# Designing a nanobody against MraZ

The target is the transcriptional regulator MraZ from Nevskiaceae.

Target sequence: MFAGSHQVSIDDKGRLAIPARFRQSLSESCGGRLVLTTGPDPCVEIYPQPEFERIVRDIEAMEDRLIAERLKKVVIGFAVETTMDAQGRVLLQPMLRKRARTDPSSEAVLMGQHTRFDLWSQALWDERFGEGSDLFGSLEDAFRTLKR

Starting nanobody, numbered sequentially along the chain: QVQLQESGGGLVQAGGSLRLSCAASGRTFSGGSMGWYRQAPGKEREFVATILSFGAAFYADSVKGRFTISRDNAKNTVYLQMNSLKPEDTAVYYCAAPGEDYGGLGDLRAEYVGYWGQGTQVTVSS

Co-folded model of the target and the binder:
Amino acid sequence: MFAGSHQVSIDDKGRLAIPARFRQSLSESCGGRLVLTTGPDPCVEIYPQPEFERIVRDIEAMEDRLIAERLKKVVIGFAVETTMDAQGRVLLQPMLRKRARTDPSSEAVLMGQHTRFDLWSQALWDERFGEGSDLFGSLEDAFRTLKR
Amino acid sequence: QVQLQESGGGLVQAGGSLRLSCAASGRTFSGGSMGWYRQAPGKEREFVATILSFGAAFYADSVKGRFTISRDNAKNTVYLQMNSLKPEDTAVYYCAAPGEDYGGLGDLRAEYVGYWGQGTQVTVSS
């Protein structure tokens, strides 16, 4: 389970260092094998390889073939298989950096999303989740439906 | 350090079939994505299909339903079964693999491919 928001940096070669607290779990569960892709948000989605295989199987099993094909163009079409290096780093491919604006030598936020991470450029994270955002107010009704 | 060798190209009548093979050799091919691209005369090299290490595949719209990519990881070989061939499929077909600094090949532009084969000509006559 991946949770929390972690300030991270993208180095001059476009690599992201996975926070140390997650590296052992990823090494044990998937040998550090990851799949990077994107989705409806302008961020890089980072999956352990077994979880990504499950996502692909779910897409392949969808009854609505038009929706399934549209999802494959993004989820599989942007997919980059990679493995963390000895320092826990992964390379962000140029196409994914362009999609998410996660430029080399920049700041970013890595958000745990239970079974994956979402990597946001700092600027887009501030815009979507920062103090000036109306996101939190817009969720008031949704939170009322959640028993807490 | 990875060498890719295509085979199986040739001349075929429209509506026919061909099966391309790409054998990887050299330093260890460690089981990333592999793909096929093609280049028709006077055109840019274009994406055809990719297959992930665990067998999931993605195709260009122009070949979907007619072409099938598959792989045999024990033999370090990827295949492209091409059915219902059309004259528009005439091109040099290239096998592709990611470079050591890159993890895979989605629907990526050719500039991100790390290793190319020499290409095999496919000609579809009407």

All structures and effects on binding here are computed rather than measured, and reflect how a structure prediction model judges the interface.

## 1. A56I

What happens when isoleucine replaces Ala56 in the binder's CDR2?

Prediction: A large loss. Ala56 only grazes target Val56, and with isoleucine the model cannot place the nanobody confidently. There may be too little room for a branched side chain. The starting design remains the reference.

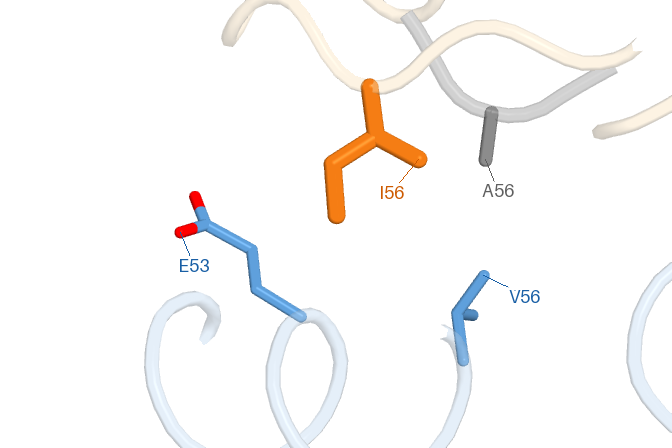
A56I with target Glu53 and Val56; in close-ups the old side chain is gray, the new one orange and target residues blue. Each close-up shows one of several predicted models, with close polar atoms joined by dashes; the text follows the consensus of the predictions, so the two can differ.

## 2. D101E, L105S, D107E

How does CDR3 respond to glutamates at 101 and 107 and serine at 105?

Prediction: The variant comes out ahead and becomes the reference. Glu101, like the aspartate, only brushes target Leu91. Ser105 rests against target Val80, where leucine skimmed Ala79, and Glu107 turns a faint contact with target Gly77 into a hydrogen bond between backbones.

Elsewhere, binder Gly103 gains a backbone hydrogen bond to target Gln93, and binder Arg109 no longer lies near the like-charged target Lys98. Binder Phe54 trades target Val56 for Gln49, while binder Ser33 loses its bond to target Glu81. The loop seems better seated, though this variant alone cannot apportion the credit.

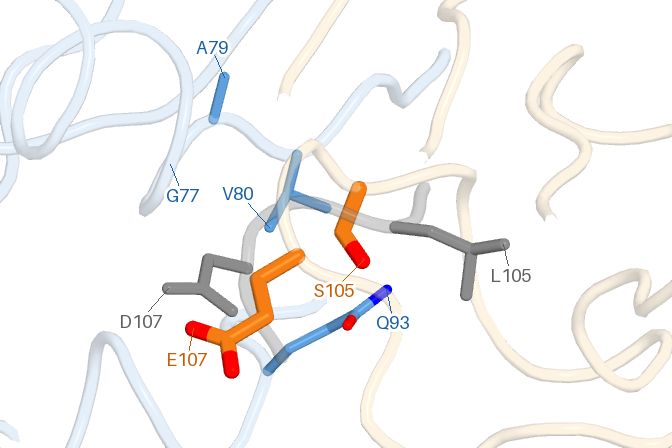
D107E and L105S with target Gly77, Ala79, Val80 and Gln93.

## 3. S53G

What follows from trimming CDR2 Ser53 to glycine?

Prediction: The substitution is severely damaging. Ser53 hydrogen-bonds to target Glu81 through both backbone and side chain, and the glycine variant yields no reliable complex. Losing the hydroxyl and loosening the loop could both contribute.

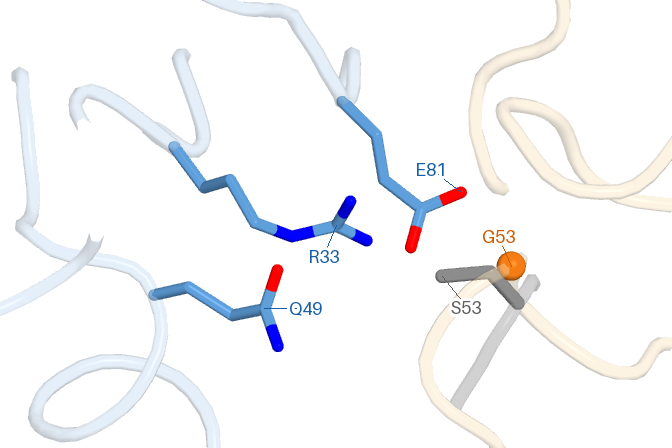
S53G with target Arg33, Gln49 and Glu81.

## 4. E107D

What if CDR3 Glu107 returns to aspartate?

Prediction: This scores below the reference. The backbone bond to target Gly77 gives way to glancing contacts with Ala79 and Met95. Binder Gly103 and Gly104 also lose their bonds to target Gln93 and Glu81, although binder Phe54 regains target Val56. Since the charge is unchanged, glutamate's extra length or backbone preferences probably help shape the loop.

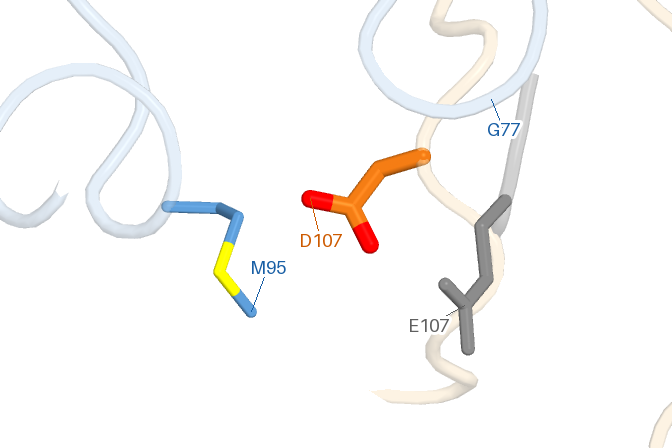
E107D with target Gly77 and Met95.

## 5. G103S

How does serine fare in place of CDR3 Gly103?

Prediction: It comes out behind. Glycine's backbone bond to target Gln93 is replaced by serine hydrogen bonds to the backbone of target Glu81 and Thr82, and binder Tyr112 gains one to the backbone of target Met95. The added bonds apparently do not make up for the arrangement glycine allows.

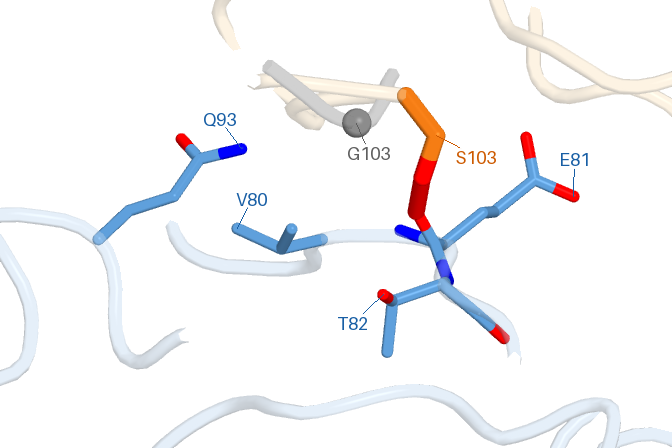
G103S with target Val80, Glu81, Thr82 and Gln93.

## 6. L52F

What does phenylalanine do in place of CDR2 Leu52?

Prediction: A gain, and this variant becomes the reference. Leucine lay against target Glu81, and phenylalanine keeps that contact while also reaching Ala79. Binder Ser33 picks up backbone and side-chain hydrogen bonds to Glu81. The broad ring plausibly covers this stretch of the target more fully.

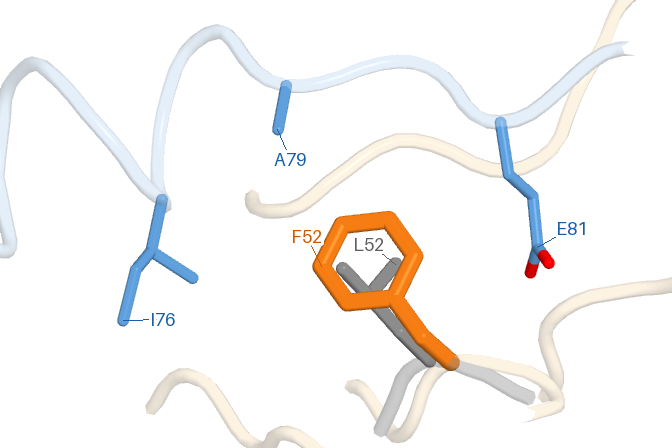
L52F with target Ile76, Ala79 and Glu81.

## 7. F58Y

What comes of changing CDR2 Phe58 to tyrosine?

Prediction: The substitution is advantageous and joins the reference. Both rings lie against Lys73, Ile76 and Gly77 on a target helix, so the contacts do not explain the gain. A hydroxyl may simply suit this partly polar surface.

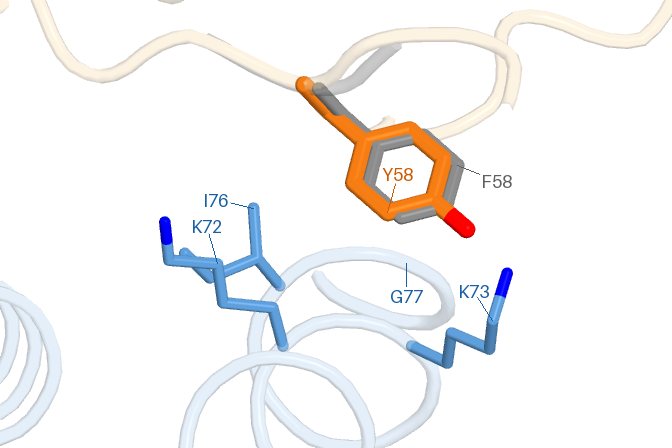
F58Y with target Lys72, Lys73, Ile76 and Gly77.

## 8. G103N, G106D, E107N

What if CDR3 takes asparagines at 103 and 107 and aspartate at 106?

Prediction: The variant scores far below the reference. These positions lose their backbone bonds to target Gln93, Ala79 and Gly77. Instead, Asn103 bonds to target Thr83, Asn107 bonds to the backbone of target Ala79, and Asp106 hardly reaches target Met95. Side-chain bonds seem a poor exchange for backbone pairing, but no single substitution can be blamed.

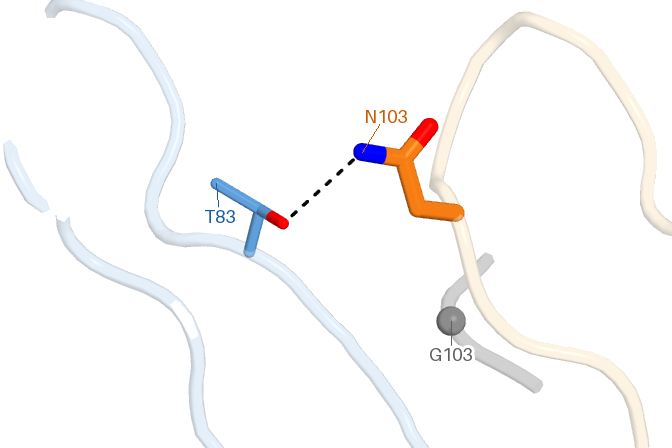
G103N with target Thr83, the old binder laid onto the new pose.

## 9. F54V, Y102N, Y112R

How does the binder fare with valine, asparagine and arginine replacing three aromatic residues?

Prediction: A large loss, with no dependable binding geometry. In the reference, CDR2 Phe54 nestles among target Val35, Gln49, Phe52, Glu53 and Glu81. In CDR3, Tyr102 leans on target Gln93 and Tyr112 on target Pro94. Lost ring packing is a likely cause, though the three effects cannot be separated.

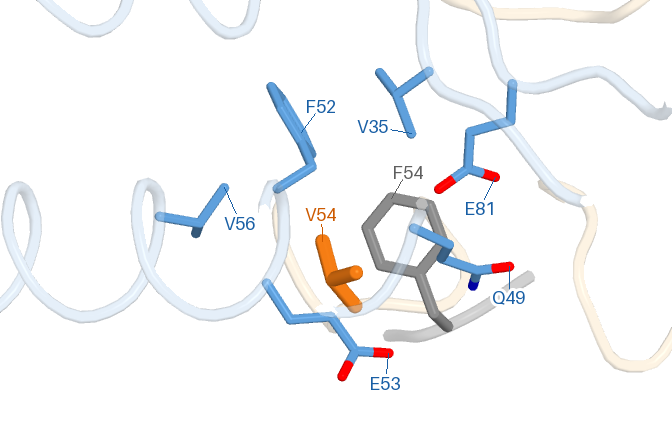
F54V with target Val35, Gln49, Phe52, Glu53, Val56 and Glu81.

## 10. E107P

What is the effect of proline in place of CDR3 Glu107?

Prediction: It falls far behind, and the model settles on no convincing complex. Glu107 pairs its backbone with that of target Gly77. Proline lacks an amide hydrogen and restricts backbone angles, either of which could prevent that pairing.

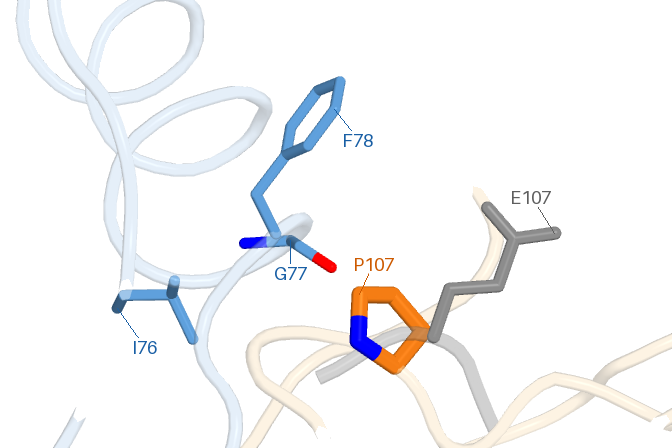
E107P laid onto the earlier design's pose, with target Ile76, Gly77 and Phe78.

## 11. G106H

What happens when CDR3 Gly106 becomes histidine?

Prediction: The change is highly damaging. The backbone bond to target Ala79 disappears, and histidine only skims Ala79 and Val80. Binder Tyr102 and Gly103 lose their contacts with target Gln93, and Glu107 its bond to target Gly77. A bulky side chain here appears to unseat much of the loop.

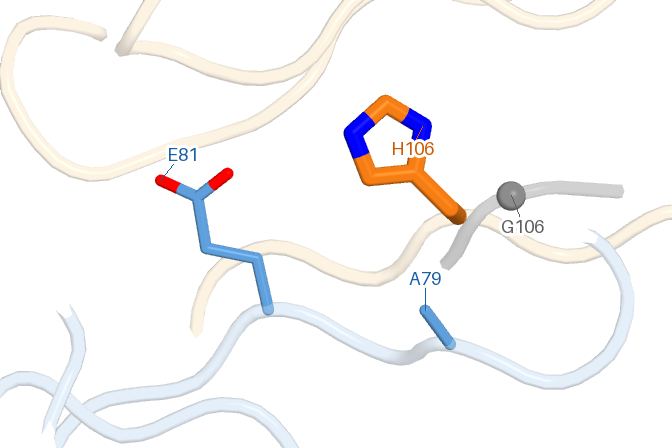
G106H with target Ala79 and Glu81, the old binder laid onto the new pose.

## 12. F52M, G106T, R109F

How does methionine at CDR2 position 52 combine with threonine at 106 and phenylalanine at 109 in CDR3?

Prediction: Together they bring a large loss. Met52 keeps target Glu81 but exchanges Ala79 for the target's Val35 and Phe52. Phe109 contacts target Met95, as arginine did. Thr106 bonds to the backbone of target Ile76 instead of pairing with Ala79, and binder Gly103 and Glu107 lose their backbone bonds, despite new packing elsewhere. The resemblance to G106H points toward position 106 without isolating it.

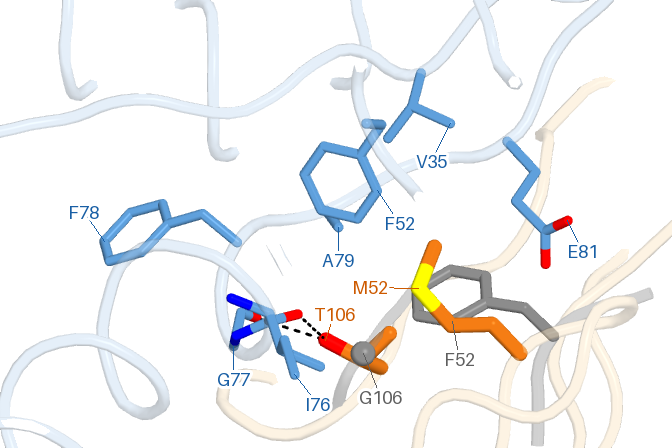
F52M and G106T with target Val35, Phe52, Ile76, Gly77, Phe78, Ala79 and Glu81.

## 13. Y112D

What if aspartate replaces CDR3 Tyr112?

Prediction: The variant scores far below the reference and cannot be positioned with confidence. Tyr112 sits against target Pro94, a common pairing of aromatic and proline rings. A short, charged aspartate probably cannot supply that nonpolar surface.

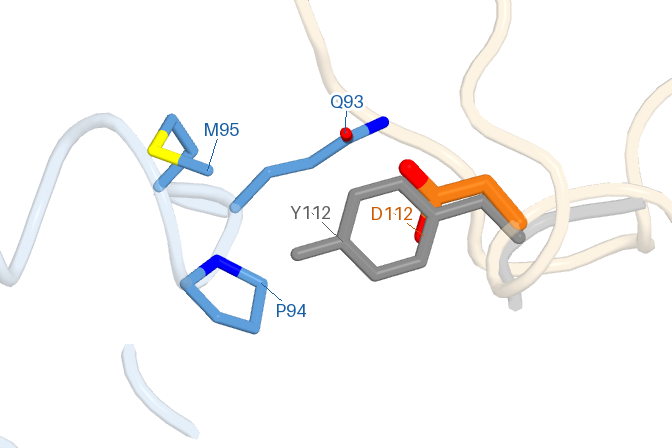
Y112D laid onto the earlier design's pose, with target Gln93, Pro94 and Met95.

## 14. G32H

How does histidine compare with Gly32 in CDR1?

Prediction: It comes out behind. Either residue makes only marginal contact with target Glu81. Binder Ser53 gains a hydrogen bond to target Arg33, but binder Phe54 loses its contact with Glu81 and binder Gly103 its bond to target Gln93. The cost therefore looks indirect, passed through the neighboring loops.

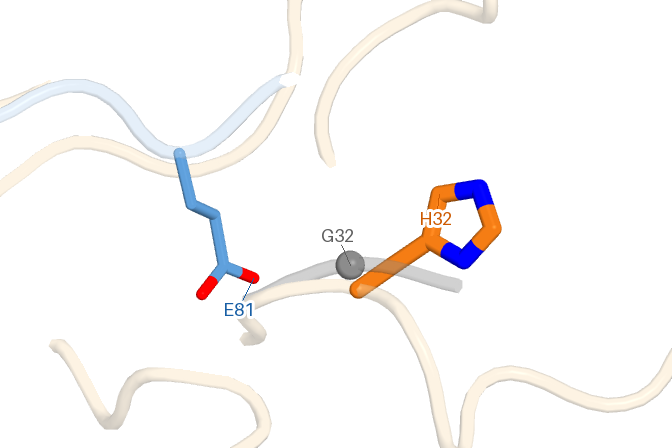
G32H with target Glu81.

## 15. S53R

What does arginine do in place of CDR2 Ser53?

Prediction: A large loss, leaving no trustworthy model of the complex. Arginine might seem a natural partner for target Glu81, but serine bonds to that residue at close range. Taken with S53G, this suggests that the position needs both small size and a hydrogen-bonding group.

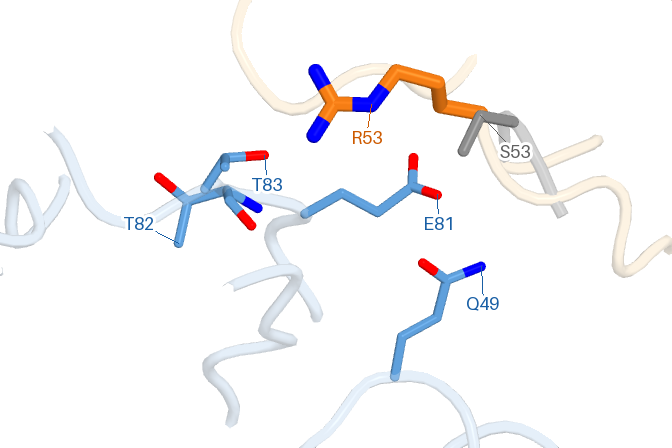
S53R with target Gln49, Glu81, Thr82 and Thr83.

## 16. G103A

What follows when CDR3 Gly103 becomes alanine?

Prediction: The variant scores below the reference. The backbone bond to target Gln93 is lost, leaving light contacts with target Glu81, Thr82 and Gln93. Serine loses the same bond, so even a small side chain seems to disturb the loop here.

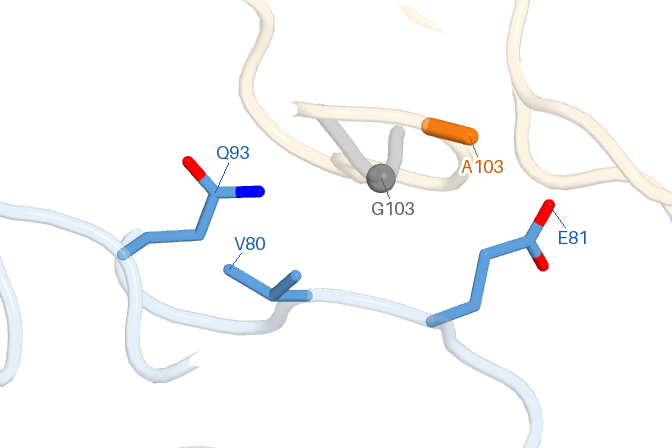
G103A with target Val80, Glu81 and Gln93.

## 17. S53F, G103M, E107T

What results from phenylalanine at CDR2 position 53, with methionine at 103 and threonine at 107 in CDR3?

Prediction: The combination is severely damaging, and no credible binding mode emerges. The replaced residues bonded to target Glu81, Gln93 and Gly77, respectively. Each position is sensitive in other variants, so any of the three could contribute.

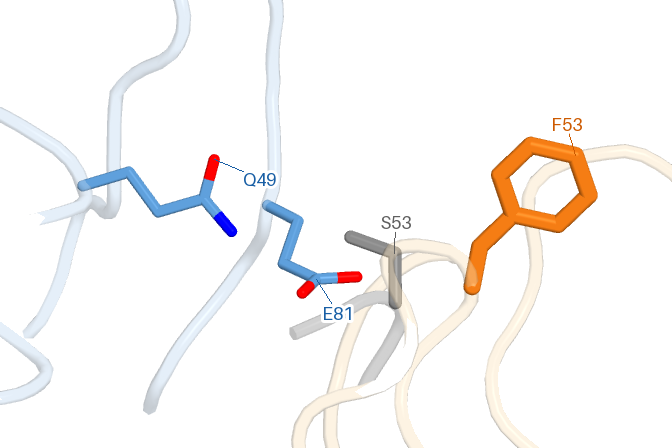
S53F with target Gln49 and Glu81.

## The final design

Variant 7 is the best overall, carrying L52F, F58Y, D101E, L105S and D107E. It comes out far ahead of the start in the prediction, and its interface is modelled with moderate confidence.

Final sequence: QVQLQESGGGLVQAGGSLRLSCAASGRTFSGGSMGWYRQAPGKEREFVATIFSFGAAYYADSVKGRFTISRDNAKNTVYLQMNSLKPEDTAVYYCAAPGEEYGGSGELRAEYVGYWGQGTQVTVSS

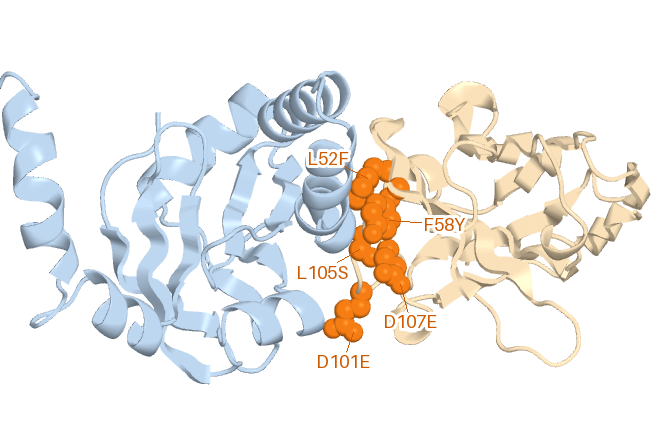
The whole final complex, with the target pale blue, the binder pale orange and side chains that differ from the start as orange spheres.

## What does MraZ want from a binder?

The predictions favor a CDR3 that pairs its backbone with the target's: binder Gly104 with Glu81, Gly106 with Ala79, and Glu107 with Gly77. They prefer glycine at 103 and 106, and glutamate over aspartate or proline at 107. Binder Tyr102 and Tyr112 add ring contacts with target Gln93 and Pro94, though only Tyr112 is tested alone.

In CDR2, they favor a small, hydrogen-bonding Ser53 at target Glu81, flanked by aromatic Phe52 and Phe54, with compact Ala56 and with Tyr58 against the target helix. Framework Asp61 and Lys64 form modelled salt bridges with target Lys73 and Glu69, but their importance is untested.

The predictions argue against bulk at binder positions 32, 53, 56 and 106, against removing the Ser53 hydroxyl or placing an acid at 112, and against trading CDR3 backbone hydrogen bonds for side-chain ones.